A binder to this site on pyridoxal 5'-phosphate synthase from Bacteroidota faces mixed chemistry: a lysine-bearing helix, the exposed backbone of a strand, and hydrophobic patches set among polar residues. The antibody Fv examined here must accommodate all three at once. All structures are computed, and every outcome is an assessment of those models rather than a measurement.

Target sequence: METKPIEIFSKWFSEELNLTKVSIPSACCLSTIGIDNYPNARFVALKGIVNDNFIVTGTLTSRKGLEINETNKVALTFWWTETERQVRIQGNAIELNKNLADKYFSKRNRDSQIVSIVSNQGQTLKDIEILNSKYREIEIKSSNQLLTRPENWGGYEIEPIRIEFLEFKTTRFHDRKLYEIKNGRWEETVLQP

Starting Fv: VH: EVKLEESGGGLVQPGGSMKLSCVASGFTFYSVDMNWVRQSPEKGLEWVAEIDLWLGFGVTYYAESVKGRFTISSDKSKRSVYLQMNNLRAEDTGIYFCSLEIQLDEYWGQGTLVTVSS VL: QAVVTQESALTTSPGETVTLTCRSSTGAVRRSYNVNWVQEKPDHLFTGLIGGTDDRNPGVPARFSGSLIGDKAALTITGAQTDDEAIYFCALWYNKQEVFGGGTKLTVL

This is the structural model for those sequences.
């Protein structure tokens, strides 16, 4: 009988969601291979799972785009404090279809849309009131119009090849299970902690 | 193959209540948008409600004509979406379709007839 | 509240190219409107054709294409066939609501 790690992931995520009070409970660390051979990482939000692929969205500026274009091998890491669980995912990233990115953007809260438009992610911020002023300008200027997705906002669809589940126990021997795609099927291996 | 089957339609008097069901299969039920859309001769196609099913909970949206009277919900089974209709009116008469959007691909059921008449 | 307007009826002939349009009272239709096109055939048989403005659903013939033309969304049938005779609806997403047009009855003679 084939084990379905995506269902385990979804169950664990749901259990954490029921307990956590963090503002972005779907946050995860997206790790990429840097063009200078140093690993690079940043937080992104998981938006969904479609056809067993993980979807993340956000401001995807030139640096991480260049890294993924050079090699599409990535990792996602989740740390769930309330349930004391870690999930590690390795997979292949493909830039999210532009029409899908438009759909995900169109369903964001309007305040989140405006922030995505006004913030020059990664630039030096001299004064927070500059951003507050830009926010108010867009809010007034666009009060009756749909906001257009900024070109640097998008996402990735990540096809997993390995998923590792780590559950911390009250004993010192934490439960670790690895799922790998082999011959088109998920195979489970129990790992030493 | 994606399949949608609506049920629960029938005859009901004004002011009454009815619950429609839509059973869906043939896809992974994690990141889909499910809709109720109705058709009548007077108004054509009219969107009624949407639930965006996302990792164990859903965001709901309603047409102004049904807010406060209709409730869209989903089953923990991951395969059913419901439309609870209260305080029904004659203008709610129509064929009710369940539709599903997976990413950009849209699928429709065959509909269930709701008749609101004395 | 958005009002979506389509031609009420269009007539074409087999082999011809026909374009159906979808206009919004809210202004120019953009990709952020996530326009869908749906075909209705007799006995209320609905088939999704186009999503996200121009993305063809699986199994939909290549003669169907979606686009934006000027301020409107468009469905183009290149080389119409007699079995394309149907009612075609567009729908768009605006202000957390989906809004359908009135539908275009396409006749193929």
């Amino acid at each position: 009988m084939e084990t379905k790690p995506i269902e385990i992931f979804s169950k664990w995520f749901s259990e954490e969601l029921n307990l956590t009070k963090v503002s972005i409970p779907s946050a995860c660390c997206l790790s990429t291979i840097g063009i200078d051979n140093y690993p690079n990482a940043r937080f992104v939000a998981l938006k969904g799972i479609v056809n067993d692929n993980f979807i993340v969205t956000g401001t995807l500026t030139s640096r991480k785009g260049l890294e993924i274009n050079e090699t599409n091998k990535v990792a996602l890491t989740f740390w769930w404090t309330e349930t004391e669980r870690q999930v590690r995912i390795q997979g292949n990233a493909i830039e999210l279809n532009k029409n899908l990115a438009d759909k995900y953007f169109s369903k964001r809260n309007r305040d989140s849309q405006i922030v995505s438009i006004v913030s020059n992610q990664g630039q030096t911020l001299k004064d927070i009131e500059i951003l507050n002023s830009k926010y108010r300008e867009i809010e007034i200027k666009s009060s009756n119009q749909l906001l257009t997705r900024p070109e640097n906002w998008g996402g990735y669809e990540i096809e997993p090849i390995r998923i590792e589940f780590l559950e911390f126990k009250t004993t010192r021997f934490h439960d670790r299970k690895l799922y790998e795609i082999k011959n088109g099927r998920w195979e489970e291996t129990v790992l030493q902690p | 193959e994606v399949k949608l089957e609506e049920s629960g339609g029938g005859l009901v008097q004004p002011g009454g209540s009815m619950k429609l069901s839509c059973v869906a299969s043939g896809f992974t039920f994690y990141s889909v948008d499910m809709n109720w859309v109705r058709q009548s001769p007077e108004k054509g196609l009219e969107w009624v409600a949407e639930i965006d099913l996302w990792l164990g909970f859903g965001v709901t949206y309603y047409a102004e004509s049904v807010k406060g009277r209709f409730t869209i919900s989903s089953d923990k089974s991951k395969r059913s979406v419901y439309l609870q209709m209260n305080n029904l009116r004659a203008e709610d008469t129509g064929i009710y379709f369940c539709s599903l959007e997976i990413q950009l691909d849209e699928y429709w059921g065959q509909g269930t007839l709701v008749t609101v008449s004395s | 509240q958005a009002v979506v307007t389509q031609e009420s009826a269009l007539t074409t002939s087999p082999g011809e190219t026909v374009t159906l349009t979808c206009r919004s009272s809210t202004g120019a239709v953009r990709r952020s409107y996530n326009v869908n096109w749906v075909q209705e055939k007799p006995d209320h048989l609905f088939t999704g054709l186009i999503g996200g403005t121009d993305d063809r659903n699986p199994g939909v013939p290549a003669r169907f294409s979606g686009s934006l033309i000027g301020d409107k969304a468009a469905l183009t049938i290149t080389g119409a066939q007699t079995d394309d005779e149907a009612i075609y609806f567009c729908a768009l997403w605006y202000n957390k609501q989906e809004v359908f047009g009135g539908g275009t009855k396409l006749t193929v003679l």

Numbering is sequential along each chain, not an antibody scheme. Binder residues are marked heavy or light, and unmarked residues belong to the target. Each candidate is built on and compared with the baseline, the best design up to that point.

Light R31H leaves predicted binding unchanged. Histidine hydrogen-bonds to Asn99 as the arginine does, which suggests that a shorter polar side chain can serve here. The starting design remains the baseline.

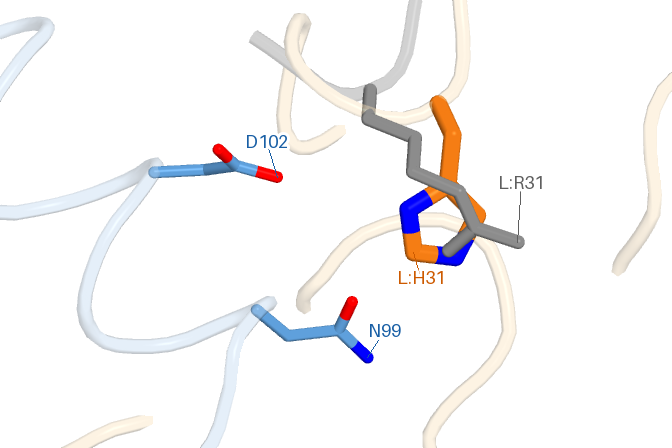
Light R31H near Asn99 and Asp102, with the old side chain gray, the new one orange and target residues blue. Only one of the repeated predictions is pictured each time, with dashes for its possible hydrogen bonds; some don't hold up in repeat predictions, and the text doesn't count them.

Heavy Q103G is predicted to improve binding and becomes the baseline. This CDR-H3 glutamine lies against Val50 and Leu100; glycine gives up both contacts but keeps the backbone hydrogen bond to Lys103. Heavy Trp54 gains contacts with Leu46 and Ile49, while heavy Leu55 loses some nearby. Removing a polar side chain from a hydrophobic spot may let the loops settle more favorably.

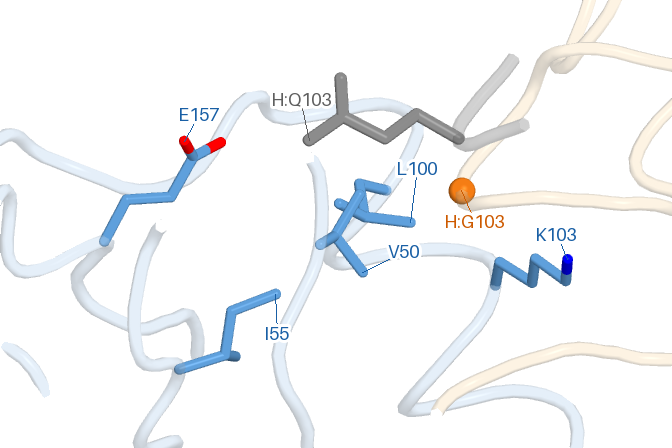
Heavy Q103G with Val50, Leu100 and Lys103.

With heavy F29S + heavy G56V + light N34L, predicted binding is improved, and all three are carried forward. The two heavy positions previously lack stable contacts. Now heavy Ser29 hydrogen-bonds to the Ile49 backbone, and heavy Val56 rests on Ser14 and Leu17. Light Leu34 exchanges the asparagine's hydrogen bonds for packing along Asp102, Lys103 and Ser106. Any of these could contribute, and none is tested alone.

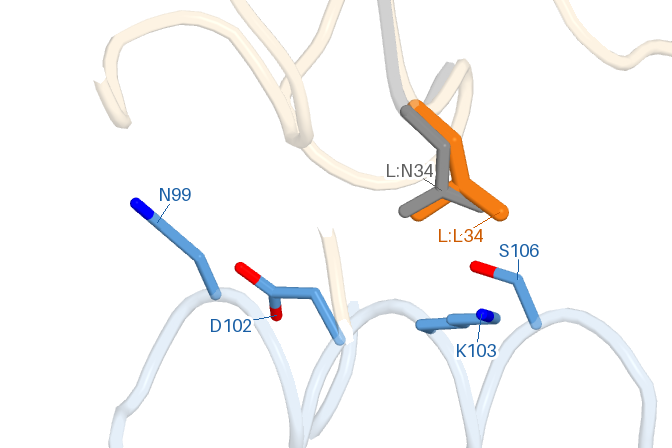
Light N34L with Asn99, Asp102, Lys103 and Ser106.

Heavy L55N + light Y94R is predicted to bind much more weakly and is discarded. The CDR-H2 leucine contacts Phe13 and Lys47, whereas asparagine finds no lasting partner. Light Arg94 still meets Leu146 but lacks the tyrosine's hydrogen bond to the Asn144 backbone. Heavy Trp54 also leaves Tyr104 and Lys107. Lost hydrophobic packing is a plausible cause, though the arginine may share responsibility.

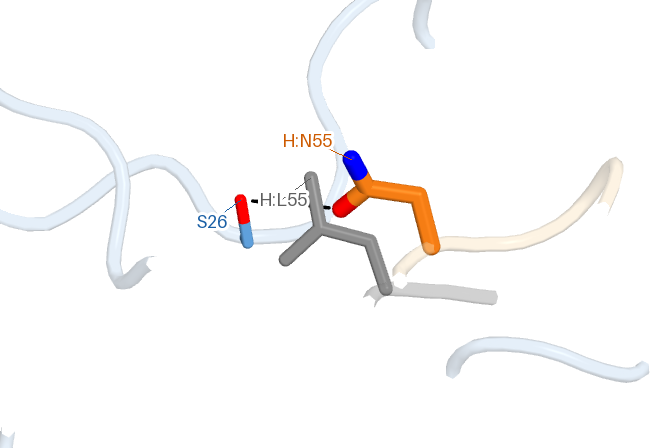
Heavy L55N with Ser26, the old binder superimposed on the new pose.

Heavy Y30R + heavy S31G is predicted to impair binding, so the baseline stands. In CDR-H1, arginine preserves the backbone pairing with Ile49 but loses the tyrosine's packing on Ser10 and Ile49 and its hydrogen bond to Ser14. Glycine forfeits both of the serine's hydrogen bonds to the Ile49 backbone. Together they probably loosen the hold on the strand.

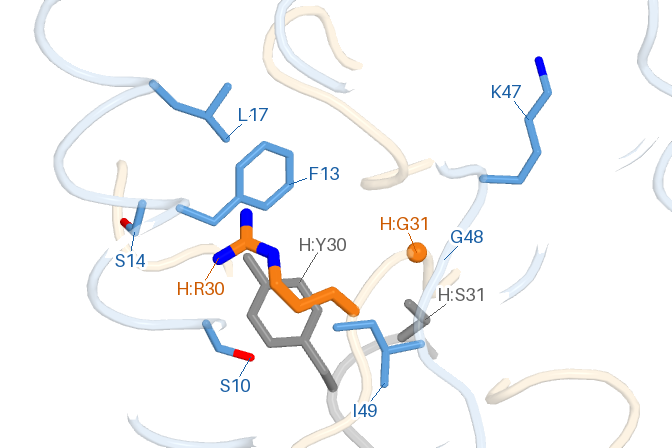
Heavy Y30R + heavy S31G with Ser10, Ser14, Gly48 and Ile49.

Light Y94F makes no appreciable difference to predicted binding and is not retained. The ring stays on Leu146, and the hydrogen bond to the Asn144 backbone disappears with the hydroxyl. That bond therefore seems dispensable.

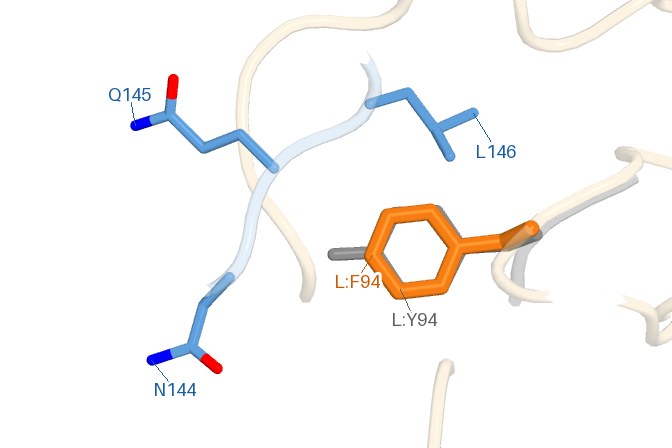
Light Y94F with Asn144, Gln145 and Leu146.

For light R31K + light G52R, predicted binding is unchanged, as is the baseline. Lysine reproduces the arginine's hydrogen bond to Asn99 and its salt bridge with Asp102. Light position 52 binds Asn99 through its backbone, which may explain why a much larger side chain is tolerated.

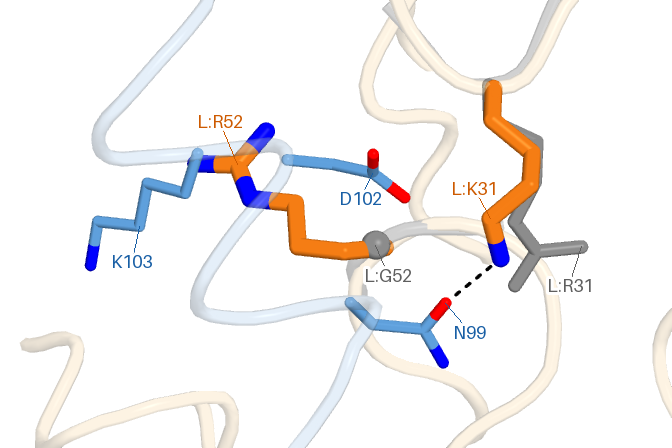
Light R31K + light G52R with Asn99, Asp102 and Lys103.

Heavy S31L + heavy D33Y + light W93E sharply reduces predicted binding and is dropped. Heavy Leu31 reaches Lys47, Gly48 and Tyr104 but makes no hydrogen bonds to Ile49. Heavy Tyr33 lies against Lys103 and Lys107 in place of a salt bridge with Lys103. Light Glu93 trades tryptophan packing for a salt bridge with Lys107, while heavy Asp52 loses its own. The new contacts apparently cannot compensate for the polar network they displace.

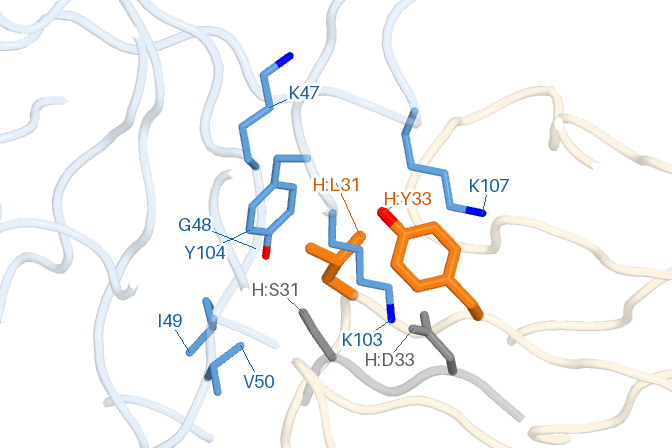
Heavy S31L + heavy D33Y with Gly48, Ile49, Lys103 and Lys107.

The candidate heavy S31F + heavy E50K + heavy E101D is predicted to bind far more weakly and is set aside. Phenylalanine spreads over Phe13 and Leu46 through Gly48, but the serine's bonds to Ile49 are gone, and heavy Leu55 leaves Phe13 and Lys47. Heavy Lys50 cannot sustain the glutamate's salt bridge with Lys107, whereas heavy Asp101 still pairs with Lys103. Bulk at the strand and the charge reversal are the likeliest causes.

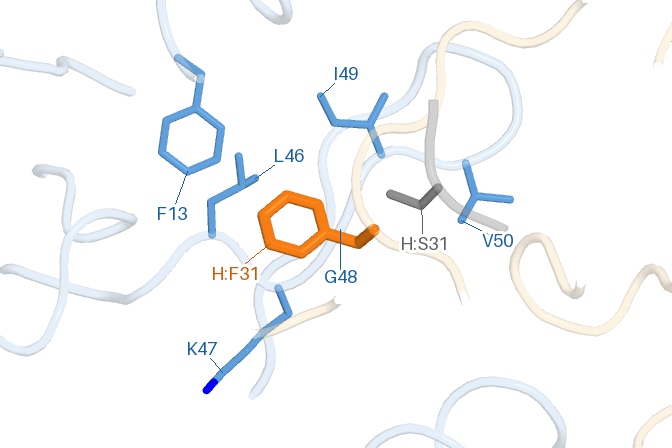
Heavy S31F with Phe13, Leu46, Lys47, Gly48 and Ile49.

Heavy F57I + heavy L104A has little effect on predicted binding and is not adopted. The phenylalanine only grazes Leu17, and isoleucine makes no persistent contact. Alanine surrenders most of the leucine's contact with Asn99 and Leu100. Either this packing matters little, or new contacts from heavy Trp54 and light Arg31 offset its loss.

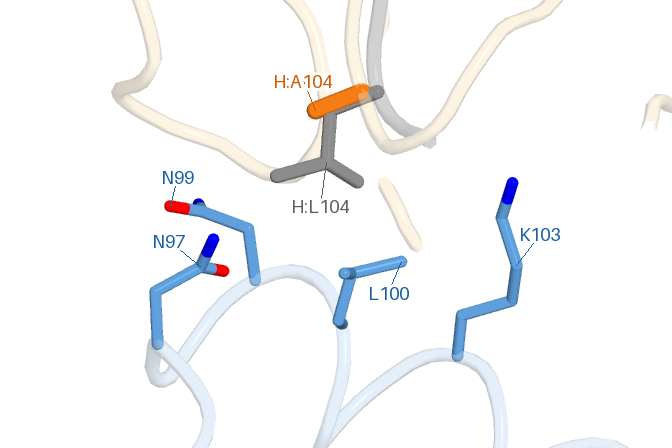
Heavy L104A with Asn97, Asn99, Leu100 and Lys103.

Light Y33N + light D54S is predicted to bind more tightly and becomes the baseline. Asparagine merely brushes Leu146, on which the tyrosine rests, and light Tyr94 also leaves that residue. Serine keeps the aspartate's hydrogen bond to Asn99 without its charge. Light Arg31 gains packing on Asp102 but approaches the like-charged Arg149. These contacts do not clearly explain the gain.

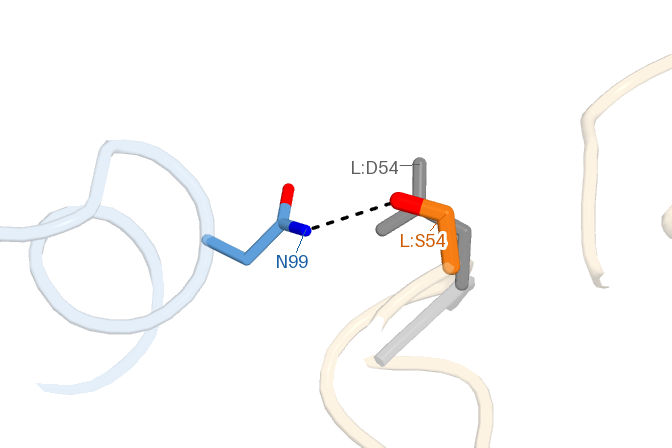
Light D54S with Asn99.

After light R30T + light S32A, predicted binding is about the same, and the baseline is kept. Both arginine and threonine make only marginal contact with Thr148. Alanine remains against Leu146 and adds a backbone hydrogen bond to Ser106, with no evident net benefit.

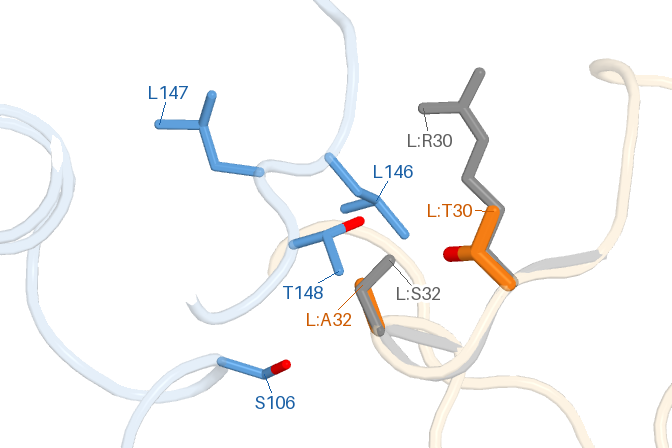
Light R30T + light S32A with Ser106, Leu146 and Thr148.

Heavy Y30L + light S32A leaves predicted binding level and is not carried forward. Leucine keeps both the packing and the backbone pairing with Ile49, and contacts Ile6 instead of Ser10. The alanine again bonds to Ser106 through its backbone. A hydrophobic side chain without a ring seems sufficient at heavy position 30.

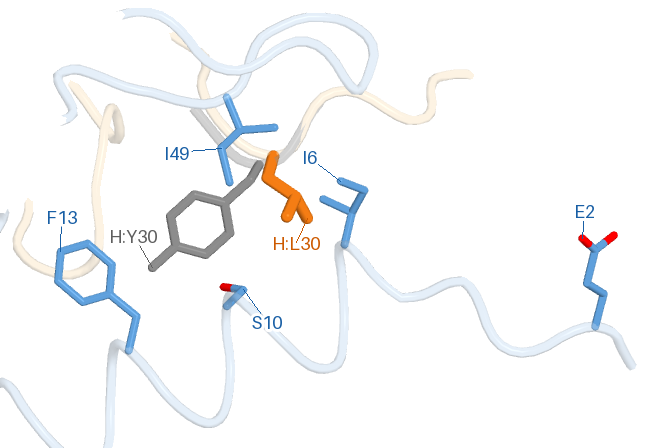
Heavy Y30L with Ile6, Ser10, Phe13 and Ile49.

Heavy V56D is predicted neither to improve nor to impair binding, and valine stays. Aspartate abandons the packing on Ser14 and Leu17 and only skims Ser14 and Asn18. Heavy Asp33 gains a salt bridge with Lys107 as heavy Trp54 shifts toward Phe13. The valine contact thus appears nonessential, perhaps because neighbors can adjust.

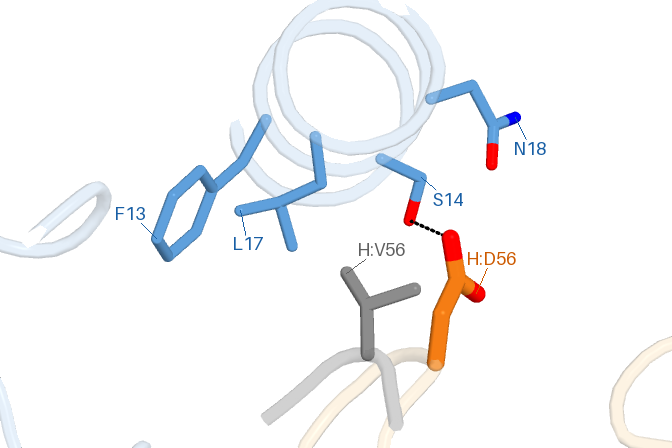
Heavy V56D with Phe13, Ser14, Leu17 and Asn18.

Predicted binding is unchanged with light R31K + light S32A, which does not replace the baseline. Lysine maintains the Asn99 hydrogen bond and the contact with Asp102, and alanine adds its backbone bond to Ser106. The Asp102 salt bridge and the unfavorable approach to Arg149 both disappear, and may roughly cancel.

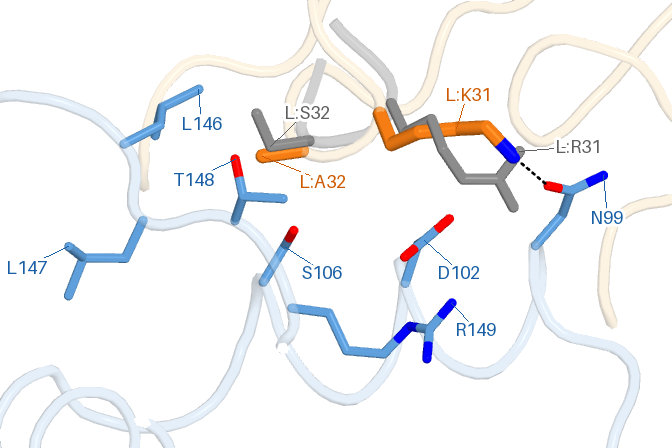
Light R31K + light S32A with Asn99, Asp102, Ser106 and Arg149.

Heavy Y30L + heavy E106Q + light S32A has a neutral effect on predicted binding and is not retained. The leucine again meets Ile6 and Ile49, and the alanine Ser106 and Leu146. Neither glutamate nor glutamine at heavy position 106 engages the target consistently, so its charge seems unimportant.

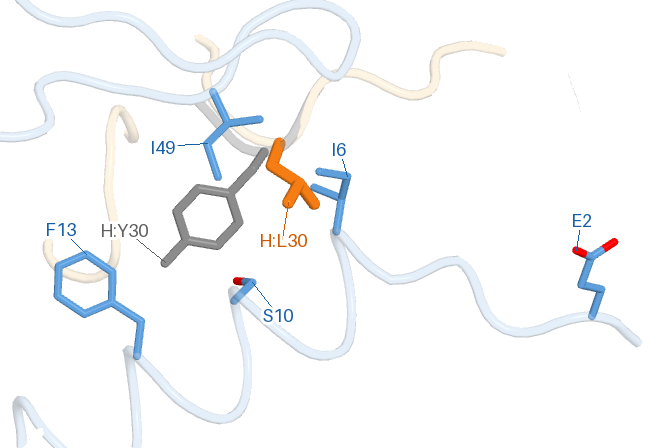
Heavy Y30L with Glu2, Ile6, Ser10 and Ile49.

The best design overall carries heavy F29S + heavy G56V + heavy Q103G + light Y33N + light N34L + light D54S. It is predicted to bind much more tightly than the starting Fv, with a confidently modelled interface.

Final Fv: VH: EVKLEESGGGLVQPGGSMKLSCVASGFTSYSVDMNWVRQSPEKGLEWVAEIDLWLVFGVTYYAESVKGRFTISSDKSKRSVYLQMNNLRAEDTGIYFCSLEIGLDEYWGQGTLVTVSS VL: QAVVTQESALTTSPGETVTLTCRSSTGAVRRSNLVNWVQEKPDHLFTGLIGGTSDRNPGVPARFSGSLIGDKAALTITGAQTDDEAIYFCALWYNKQEVFGGGTKLTVL

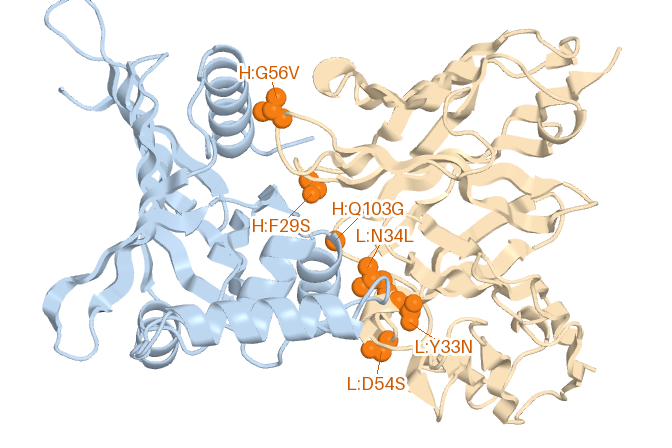
The final complex, with the target pale blue, the binder pale orange and side chains that differ from the start as orange spheres.

The predictions favor a binder that pairs with the Ile49 backbone through small polar residues at heavy positions 29 and 31, flanking a tyrosine or leucine at heavy position 30. They also favor acids facing the lysines: heavy Asp33 and Glu101 for Lys103, and heavy Glu50 and Asp52 for Lys107. Hydrophobic packing comes from heavy Trp54 on Tyr104 and Lys107, heavy Leu55 on Phe13, light Leu34 along the helix and light Trp93 on Lys107. Glycine is preferred to glutamine at heavy position 103, and Asn99 accepts varied polar partners at light positions 31 and 54.

The changes to avoid are replacing heavy Ser31 with glycine or a bulky residue, putting arginine at heavy position 30, making heavy position 55 polar, and removing or reversing the lysine-facing acids. Each appears only in combination with other replacements, so its individual cost to predicted binding remains an inference.